The target is a YafO family toxin from a type II toxin-antitoxin system of Providencia, or possibly one domain of that protein.

Target sequence: MPIVTITPRYKDNGVYRKYAAKLSAALNGSSLSGYVGKFADFRNSAIARQSFIEKVHIKTPNEKPWDGETRQAVRVSDNFLVFCKHCMYANIQSLIIKRY

The binder is a helical miniprotein of 79 residues, starting as: GPLTPRERHDEMTDFALDRFLKVARDAVEAGETDEDVIEAAAAKTIDDVTDESIRSTVLAGFQQFMRYARMKAAEAEGS

In silico complex, binder last:
């Protein structure tokens, strides 16, 4: 069970702390928040994968959360958290808002 | 079929990150330890990228790469 941490720059940020709790519940299998979606990686970067850099799709607070019936594997969004999962830790680095 | 806008954006992000990290990896392997020096060298590979979400993702990935690289170096010294 990984311990979810947050990069020092954002460790006291309330939004990051709320996502950290939701990520922890998802990774530990205890619950799946409607604001947490599909886990993904940076598939076209072998170096990123070898460094255990991942992302997870999220809904922002302004967005309608995924219905509980929606399987996690199909929960795709325009926003994500970048995190690194290695050994006993999952370290949240940044919240990313995509613009097309 | 053709990539959706989301898929195209993801692909562009992955390739920008990969270019950036290749320079970072080469610098680390060459013995450079100053993260700011490494970042400056790698940033040249994405000078043409103006999308802020891509740039932010690349920098986040770089910071995690450097943390991982330093952790591996510390583990090697501890053995």
């Amino acid at each position: 069970m990984p311990i979810v941490t947050i990069t020092p720059r954002y460790k006291d940020n309330g939004v990051y702390r709320k996502y950290a709790a939701k990520l922890s519940a998802a990774l530990n299998g205890s619950s799946l928040s409607g604001y947490v979606g599909k886990f993904a990686d940076f598939r076209n970067s072998a170096i990123a994968r070898q460094s255990f850099i991942e992302k997870v799709h999220i809904k922002t607070p302004n967005e309608k959360p995924w219905d509980g019936e929606t399987r996690q594997a199909v929960r795709v969004s325009d926003n994500f958290l970048v995190f690194c999962k290695h050994c006993m830790y999952a370290n949240i680095q940044s919240l990313i808002i995509k613009r097309y | 079929g053709p990539l959706t806008p989301r898929e195209r954006h993801d692909e562009m992000t992955d390739f920008a990150l990969d270019r950036f990290l290749k320079v970072a990896r080469d610098a680390v392997e060459a013995g450079e330890t100053d993260e700011d020096v490494i970042e400056a060298a790698a940033a040249k590979t994405i000078d043409d990228v103006t999308d802020e979400s891509i740039r932010s993702t690349v920098l986040a990935g770089f910071q995690q790469f450097m943390r991982y690289a330093r952790m591996k170096a510390a583990e090697a010294e501890g053995s």

The site takes in a target loop around F42 and N44, a helical stretch containing I47, and strands bearing I53, K55, V82 and Q93. The binder meets it with its first and third helices. All structures and binding outcomes here come from computation, not measurement.

Every mutation is in the binder. Each mutant is made from the best design so far and compared with it, and its mutations carry forward only where stated.

## Mutant 1

Briefly: L17→F with A60→L, and binding?

Prediction: Impairs it. The ring at 17 keeps leucine's contact with target F42 and also reaches A48 and I53. On the third helix, A60 rests against target V82 and Q93, whereas L60 touches only Q93. Leucine may be too bulky there, though either mutation could be responsible.

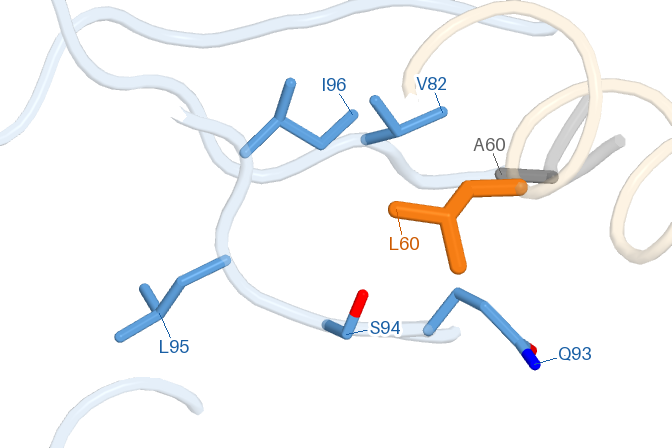
A60→L beside target V82, Q93 and I96, with the old side chain gray, the new one orange and target residues blue. The close-ups each come from a single predicted structure, whose polar contacts are dashed; the text goes by what most predictions agree on, which may be fewer bonds.

## Mutant 2

Does combining P5→I, D18→S and G61→L impair binding?

Prediction: Yes, severely, and the binder cannot be placed reliably. D18, on the first helix, hydrogen-bonds to target S45, while P5 and G61 only graze target Y100 and I53. Serine gives up aspartate's charge and reach, and leucine needs room that glycine does not. Either could matter.

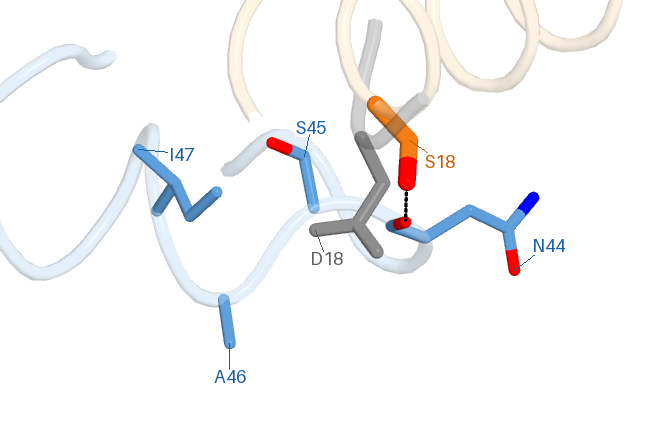
D18→S beside target N44, S45, A46 and I47.

## Mutant 3

Does R67→K make this binder stickier to the target?

Prediction: No, far less sticky. R67, on the third helix, lies against target N91. Lysine preserves the positive charge, yet the mutant has no dependable modelled position. That modest contact does not explain so large a drop.

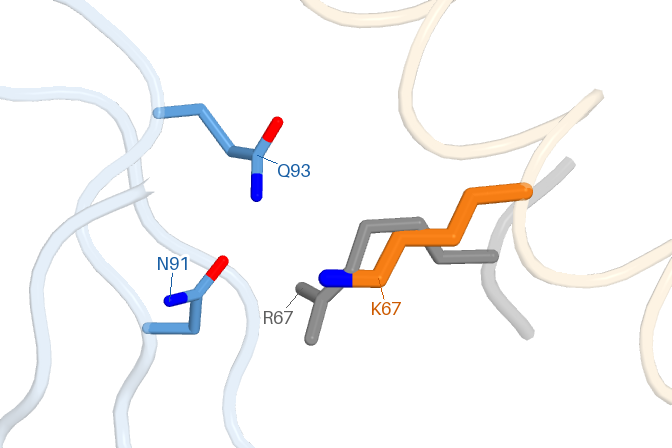
R67→K near target N91 and Q93.

## Mutant 4

Any binding penalty from D18→N with D51→E?

Prediction: Yes, a large one, with no trustworthy binding arrangement. Binder D51 sits in a loop and merely brushes target R99, so D18 is the likelier cause. Asparagine has nearly the same shape but no charge, which suggests that the loop at target S45 prefers a carboxylate.

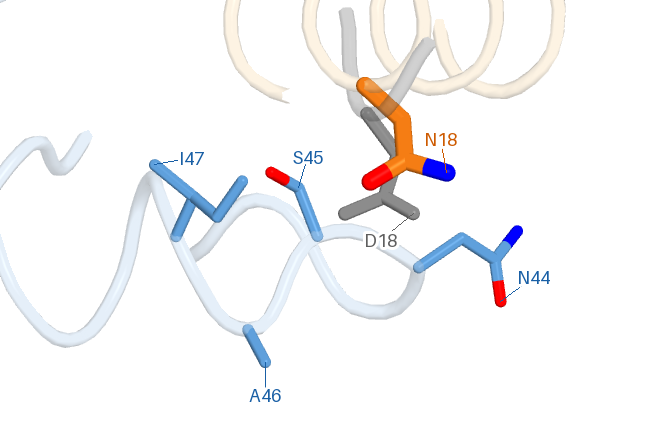
D18→N next to target S45, A46 and I47.

## Mutant 5

How would you describe the impact of L17→M with S56→W on binding?

Prediction: Negative, most likely. M17 retains the contact with target F42 and adds S45, but neighboring binder D18 loses its hydrogen bond to S45. Binder H9 and Q63 also part from target Y100 and Q93. Tryptophan at 56 only skims target I96, as serine does, so its bulk appears to add little.

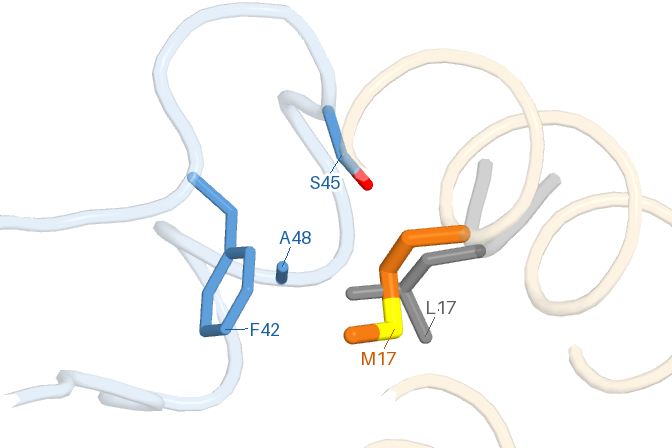
L17→M with target F42, S45 and A48.

## Mutant 6

Briefly: D18→V with A60→Y, and binding?

Prediction: Impairs it greatly, leaving the binder's placement uncertain. Valine's side chain cannot replace the hydrogen bond from D18 to target S45. Tyrosine is also far larger than the alanine facing target V82 and Q93. Both are plausible causes.

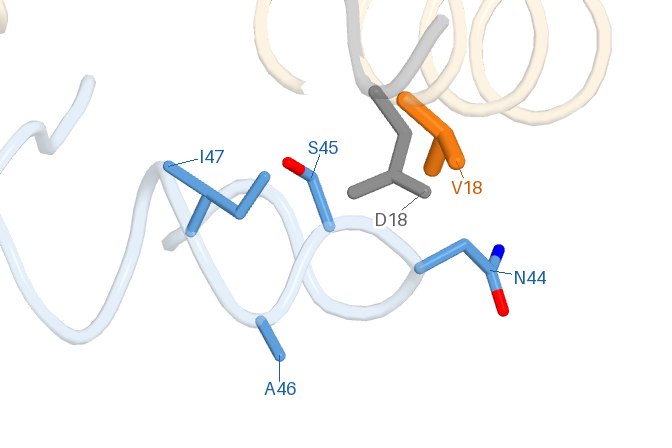
D18→V beside target N44 through I47, with the mutant overlaid on the earlier design.

## Mutant 7

Does K22→F impair binding of this binder to the target?

Prediction: Yes, heavily. K22, on the first helix, leans on target I47, but with phenylalanine no convincing complex emerges. Lysine can lay its carbon chain against isoleucine while its charged tip stays in water, something a rigid ring may be unable to imitate.

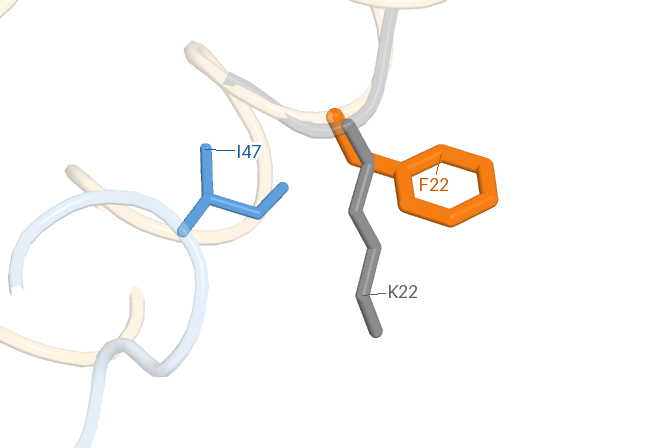
K22→F beside target I47.

## Mutant 8

Does R6→A with L21→V make the binder stickier?

Prediction: No, much less sticky, and its position is unresolved. R6, early in the first helix, forms a salt bridge with target D78, hydrogen-bonds to Y100 and touches V76. Alanine offers neither the charge nor the length. Valine also shortens the side chain that meets target I47 and A48, so two parts of the interface change at once.

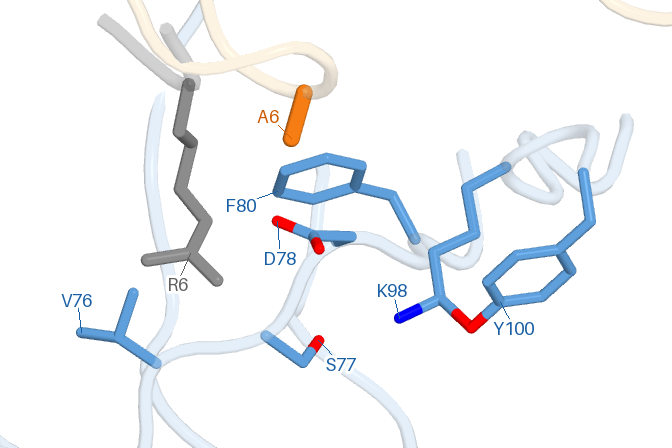
R6→A near target V76, D78, K98 and Y100.

## Mutant 9

Any binding penalty from R67→P?

Prediction: None; it's a bonus. Proline gives up arginine's contact with target N91 and has no lasting partner of its own. Elsewhere, binder D18 gains contact with target I47, including a backbone hydrogen bond, and binder Q64 reaches V82. Q64's hydrogen bonds to N91 disappear, as does one from binder D14 to target N44.

Proline tends to bend or break helices, so it may reshape the third helix and let the binder settle differently. R67→P is carried forward.

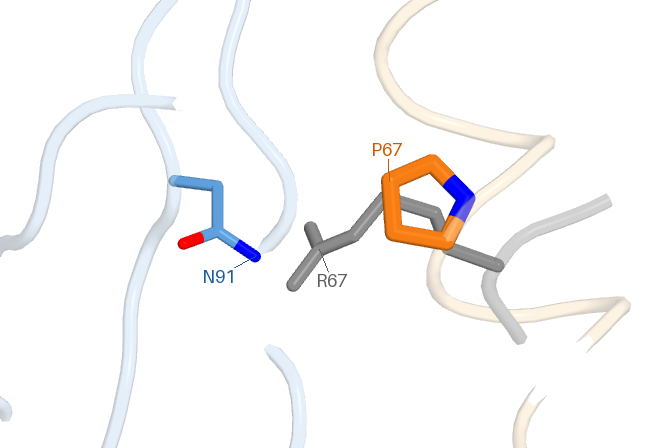
R67→P near target N91.

## Mutant 10

How would you describe the impact of R6→E with Y68→G on binding?

Prediction: Strongly negative, most likely. R6 pairs with target D78 and hydrogen-bonds to the S77 backbone; glutamate, charged like D78, merely touches V76 and S77. Y68 covers target S51, F52 and H86 and hydrogen-bonds to the Q50 backbone, all of which glycine loses. The binder shifts, and its D18 lets go of target A46 and I47. A new salt bridge between binder D14 and target K55 apparently cannot compensate.

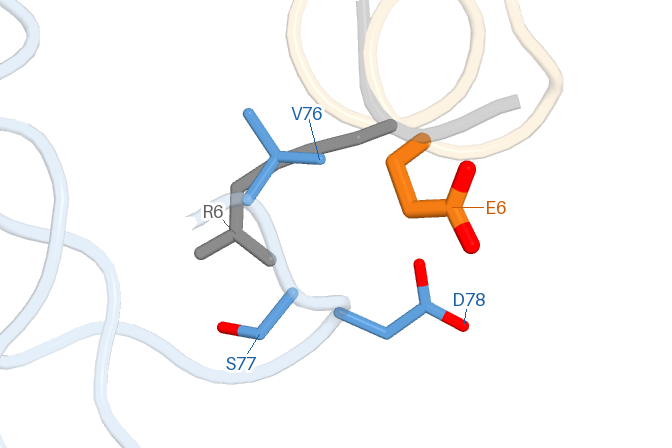
R6→E near target V76, S77 and D78, with the two designs overlaid.

## Mutant 11

Briefly: L59→E with Q64→M, and binding?

Prediction: Improves it. Both positions are on the third helix. L59 has no regular partner, whereas E59 forms a salt bridge with target R9. M64 loses glutamine's hydrogen bond to the target C84 backbone and its contact with I92, but keeps I53, V82, F83, C84 and Q93. Flexible, nonpolar methionine plausibly suits this largely hydrophobic patch. The credit cannot be divided, and both mutations are kept.

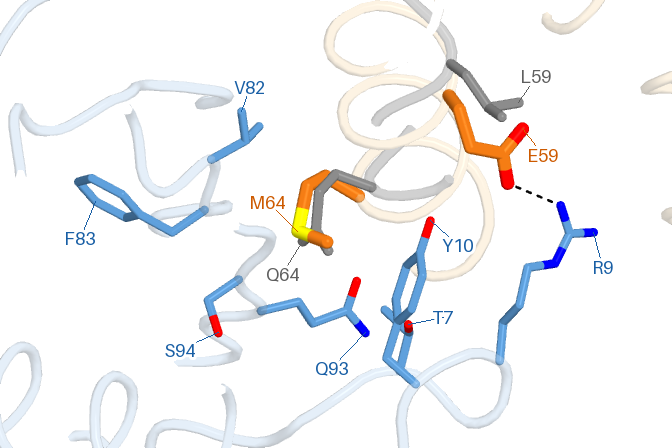
Q64→M and L59→E with target R9, Y10, V82, F83 and Q93.

## Mutant 12

Does L21→Y impair binding?

Prediction: Yes, badly. L21, on the first helix, nestles against target I47 and A48. With tyrosine, no reliable fit is found, perhaps because the larger ring and its hydroxyl crowd this nonpolar spot.

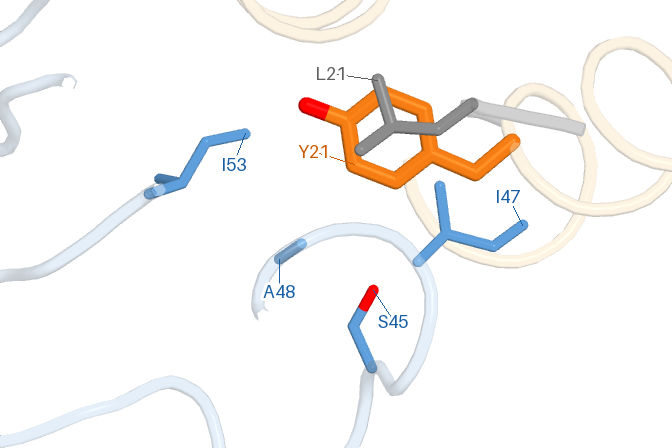
L21→Y beside target I47, A48 and I53.

## Mutant 13

Does L21→S make the binder stickier?

Prediction: No, far less sticky, with the binder's location in doubt. Small, polar serine probably cannot cover target I47 and A48 as leucine does. Taken with tyrosine and the earlier valine-containing mutant, this suggests that both size and hydrophobicity matter here.

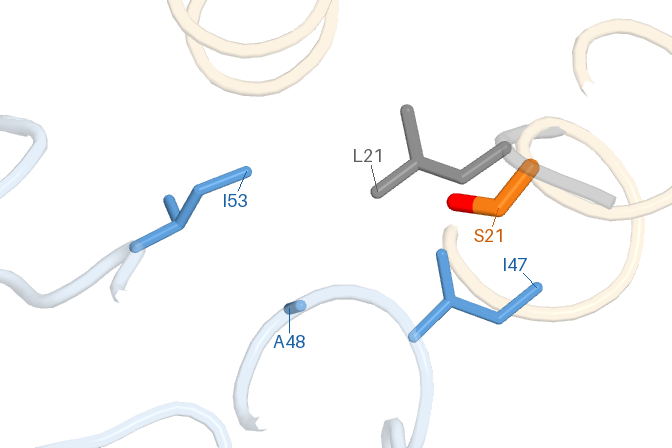
L21→S near target I47, A48 and I53, with the mutant overlaid on the earlier design.

## Mutant 14

Any binding penalty from D18→E, D26→E and Q63→L together?

Prediction: None; binding improves. E18 preserves aspartate's hydrogen bonds to target S45 and the A46 and I47 backbone. That backbone begins a helix, where free NH groups welcome a negative charge, which may explain why glutamate is tolerated while the mutants with neutral replacements fare poorly.

Position 26 stays clear of the target. Q63 touches target T7 and R9, while L63 lies against R9 and Y10, offering the aromatic ring a nonpolar partner. That may supply the gain, but no mutant tests it alone. All three mutations go forward.

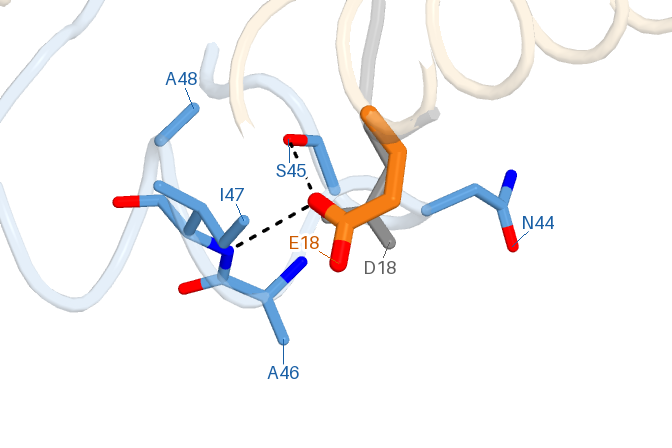
D18→E beside target S45, A46 and I47.

## Mutant 15

How would you describe the impact of V28→I with F65→Y on binding?

Prediction: Negligible, most likely. Neither residue at 28 engages the target. On the third helix, Y65 keeps phenylalanine's contact with target I47 and extends to S51 and I53. The added hydroxyl seems to fit without bringing a benefit, and neither mutation is kept.

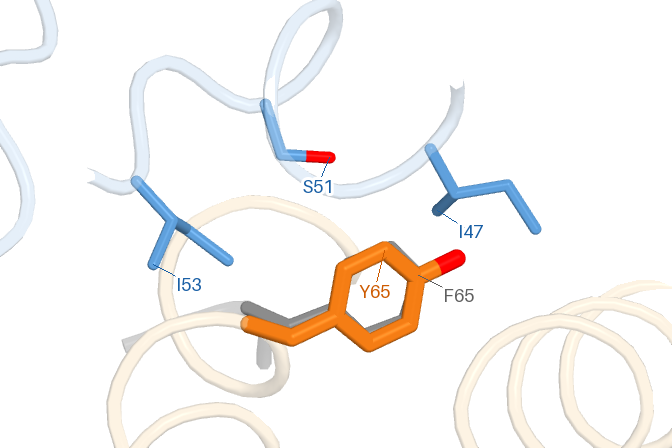
F65→Y with target I47, S51 and I53.

## Mutant 16

Briefly: M12→R and binding?

Prediction: No appreciable effect. Neither side chain at this first-helix position makes steady contact with the target, which probably explains why a new charge matters so little. M12 stays.

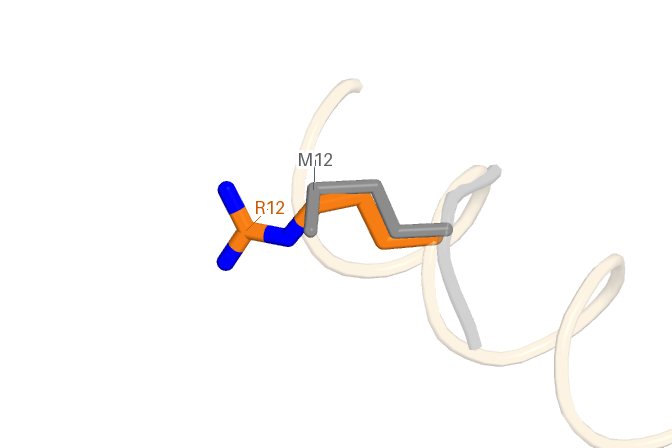
M12→R, with no target residue close enough to be drawn.

## Mutant 17

Does combining V28→I, E52→P and F65→Y impair binding?

Prediction: No; binding is left about the same. Y65 again adds target S51 and I53 to its contact with I47. Positions 28 and 52 remain off the interface, and proline is often tolerated near the start of a helix, where 52 sits. The best design so far is unchanged.

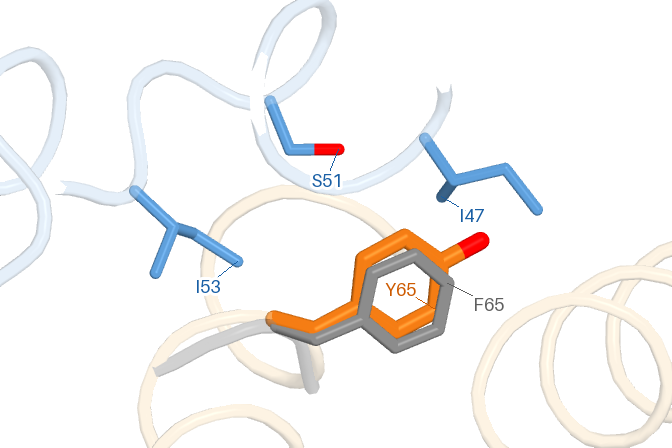
F65→Y beside target I47, S51 and I53.

## Mutant 18

Does R25→D make the binder stickier?

Prediction: No, much less sticky, and no credible placement remains. R25, a turn beyond K22, rests against target I47. Aspartate is probably too short to do the same, and it reverses the charge, so length or charge could be the cause.

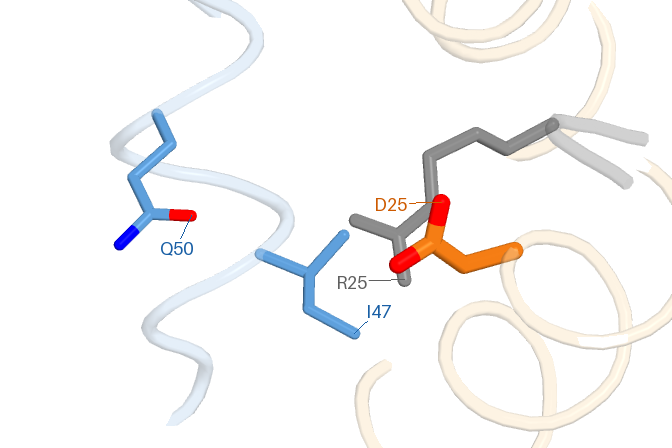
R25→D near target I47 and Q50.

## The resulting design

The best design overall is mutant 14, which carries D18→E, D26→E, L59→E, Q63→L, Q64→M and R67→P. It is predicted to bind far better than the starting design, with a confidently modelled interface.

Final sequence: GPLTPRERHDEMTDFALERFLKVAREAVEAGETDEDVIEAAAAKTIDDVTDESIRSTVEAGFLMFMPYARMKAAEAEGS

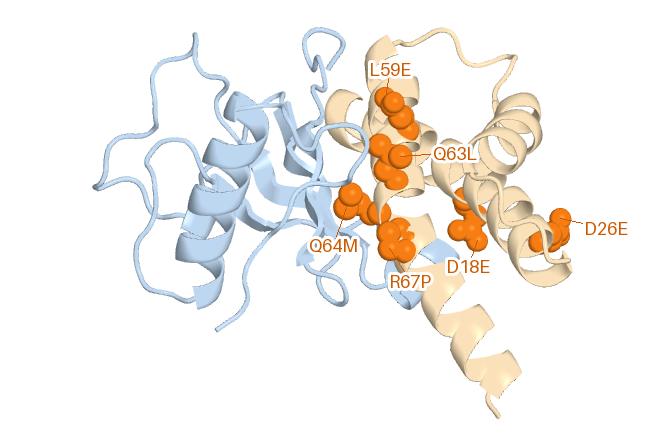
The whole final complex, with the target pale blue, the binder pale orange and side chains that differ from the start as orange spheres.

## What this target wants

On the binder's first helix, the predictions favor surrounding target I47 with leucine at 21 and the long, positive side chains of K22 and R25. They also favor a carboxylate at 18 for target S45 and the adjoining backbone, and arginine at 6 for target D78, although those two positions were only changed alongside others. Binder L17 against target F42, D14 at the R43 and N44 backbone, and D10 paired with K55 complete this side.

On the third helix, the favored combination has a small residue at 60 over target V82, methionine at 64 on the patch around I53 and F83, and leucine at 63 against R9 and Y10. Binder E59 and, from the second helix, E39 pair with target R9, while Y68 covers S51, F52 and H86. Either phenylalanine or tyrosine appears acceptable at 65. Proline is favored at 67, apparently through an indirect effect.

The predictions argue against tyrosine or serine at 21, phenylalanine at 22, aspartate at 25 and lysine at 67. With less certainty, they discourage neutral residues at 18, bulk at 60, and removing R6 or Y68. The changes tried at 12, 28 and 52, away from the interface, make little predicted difference.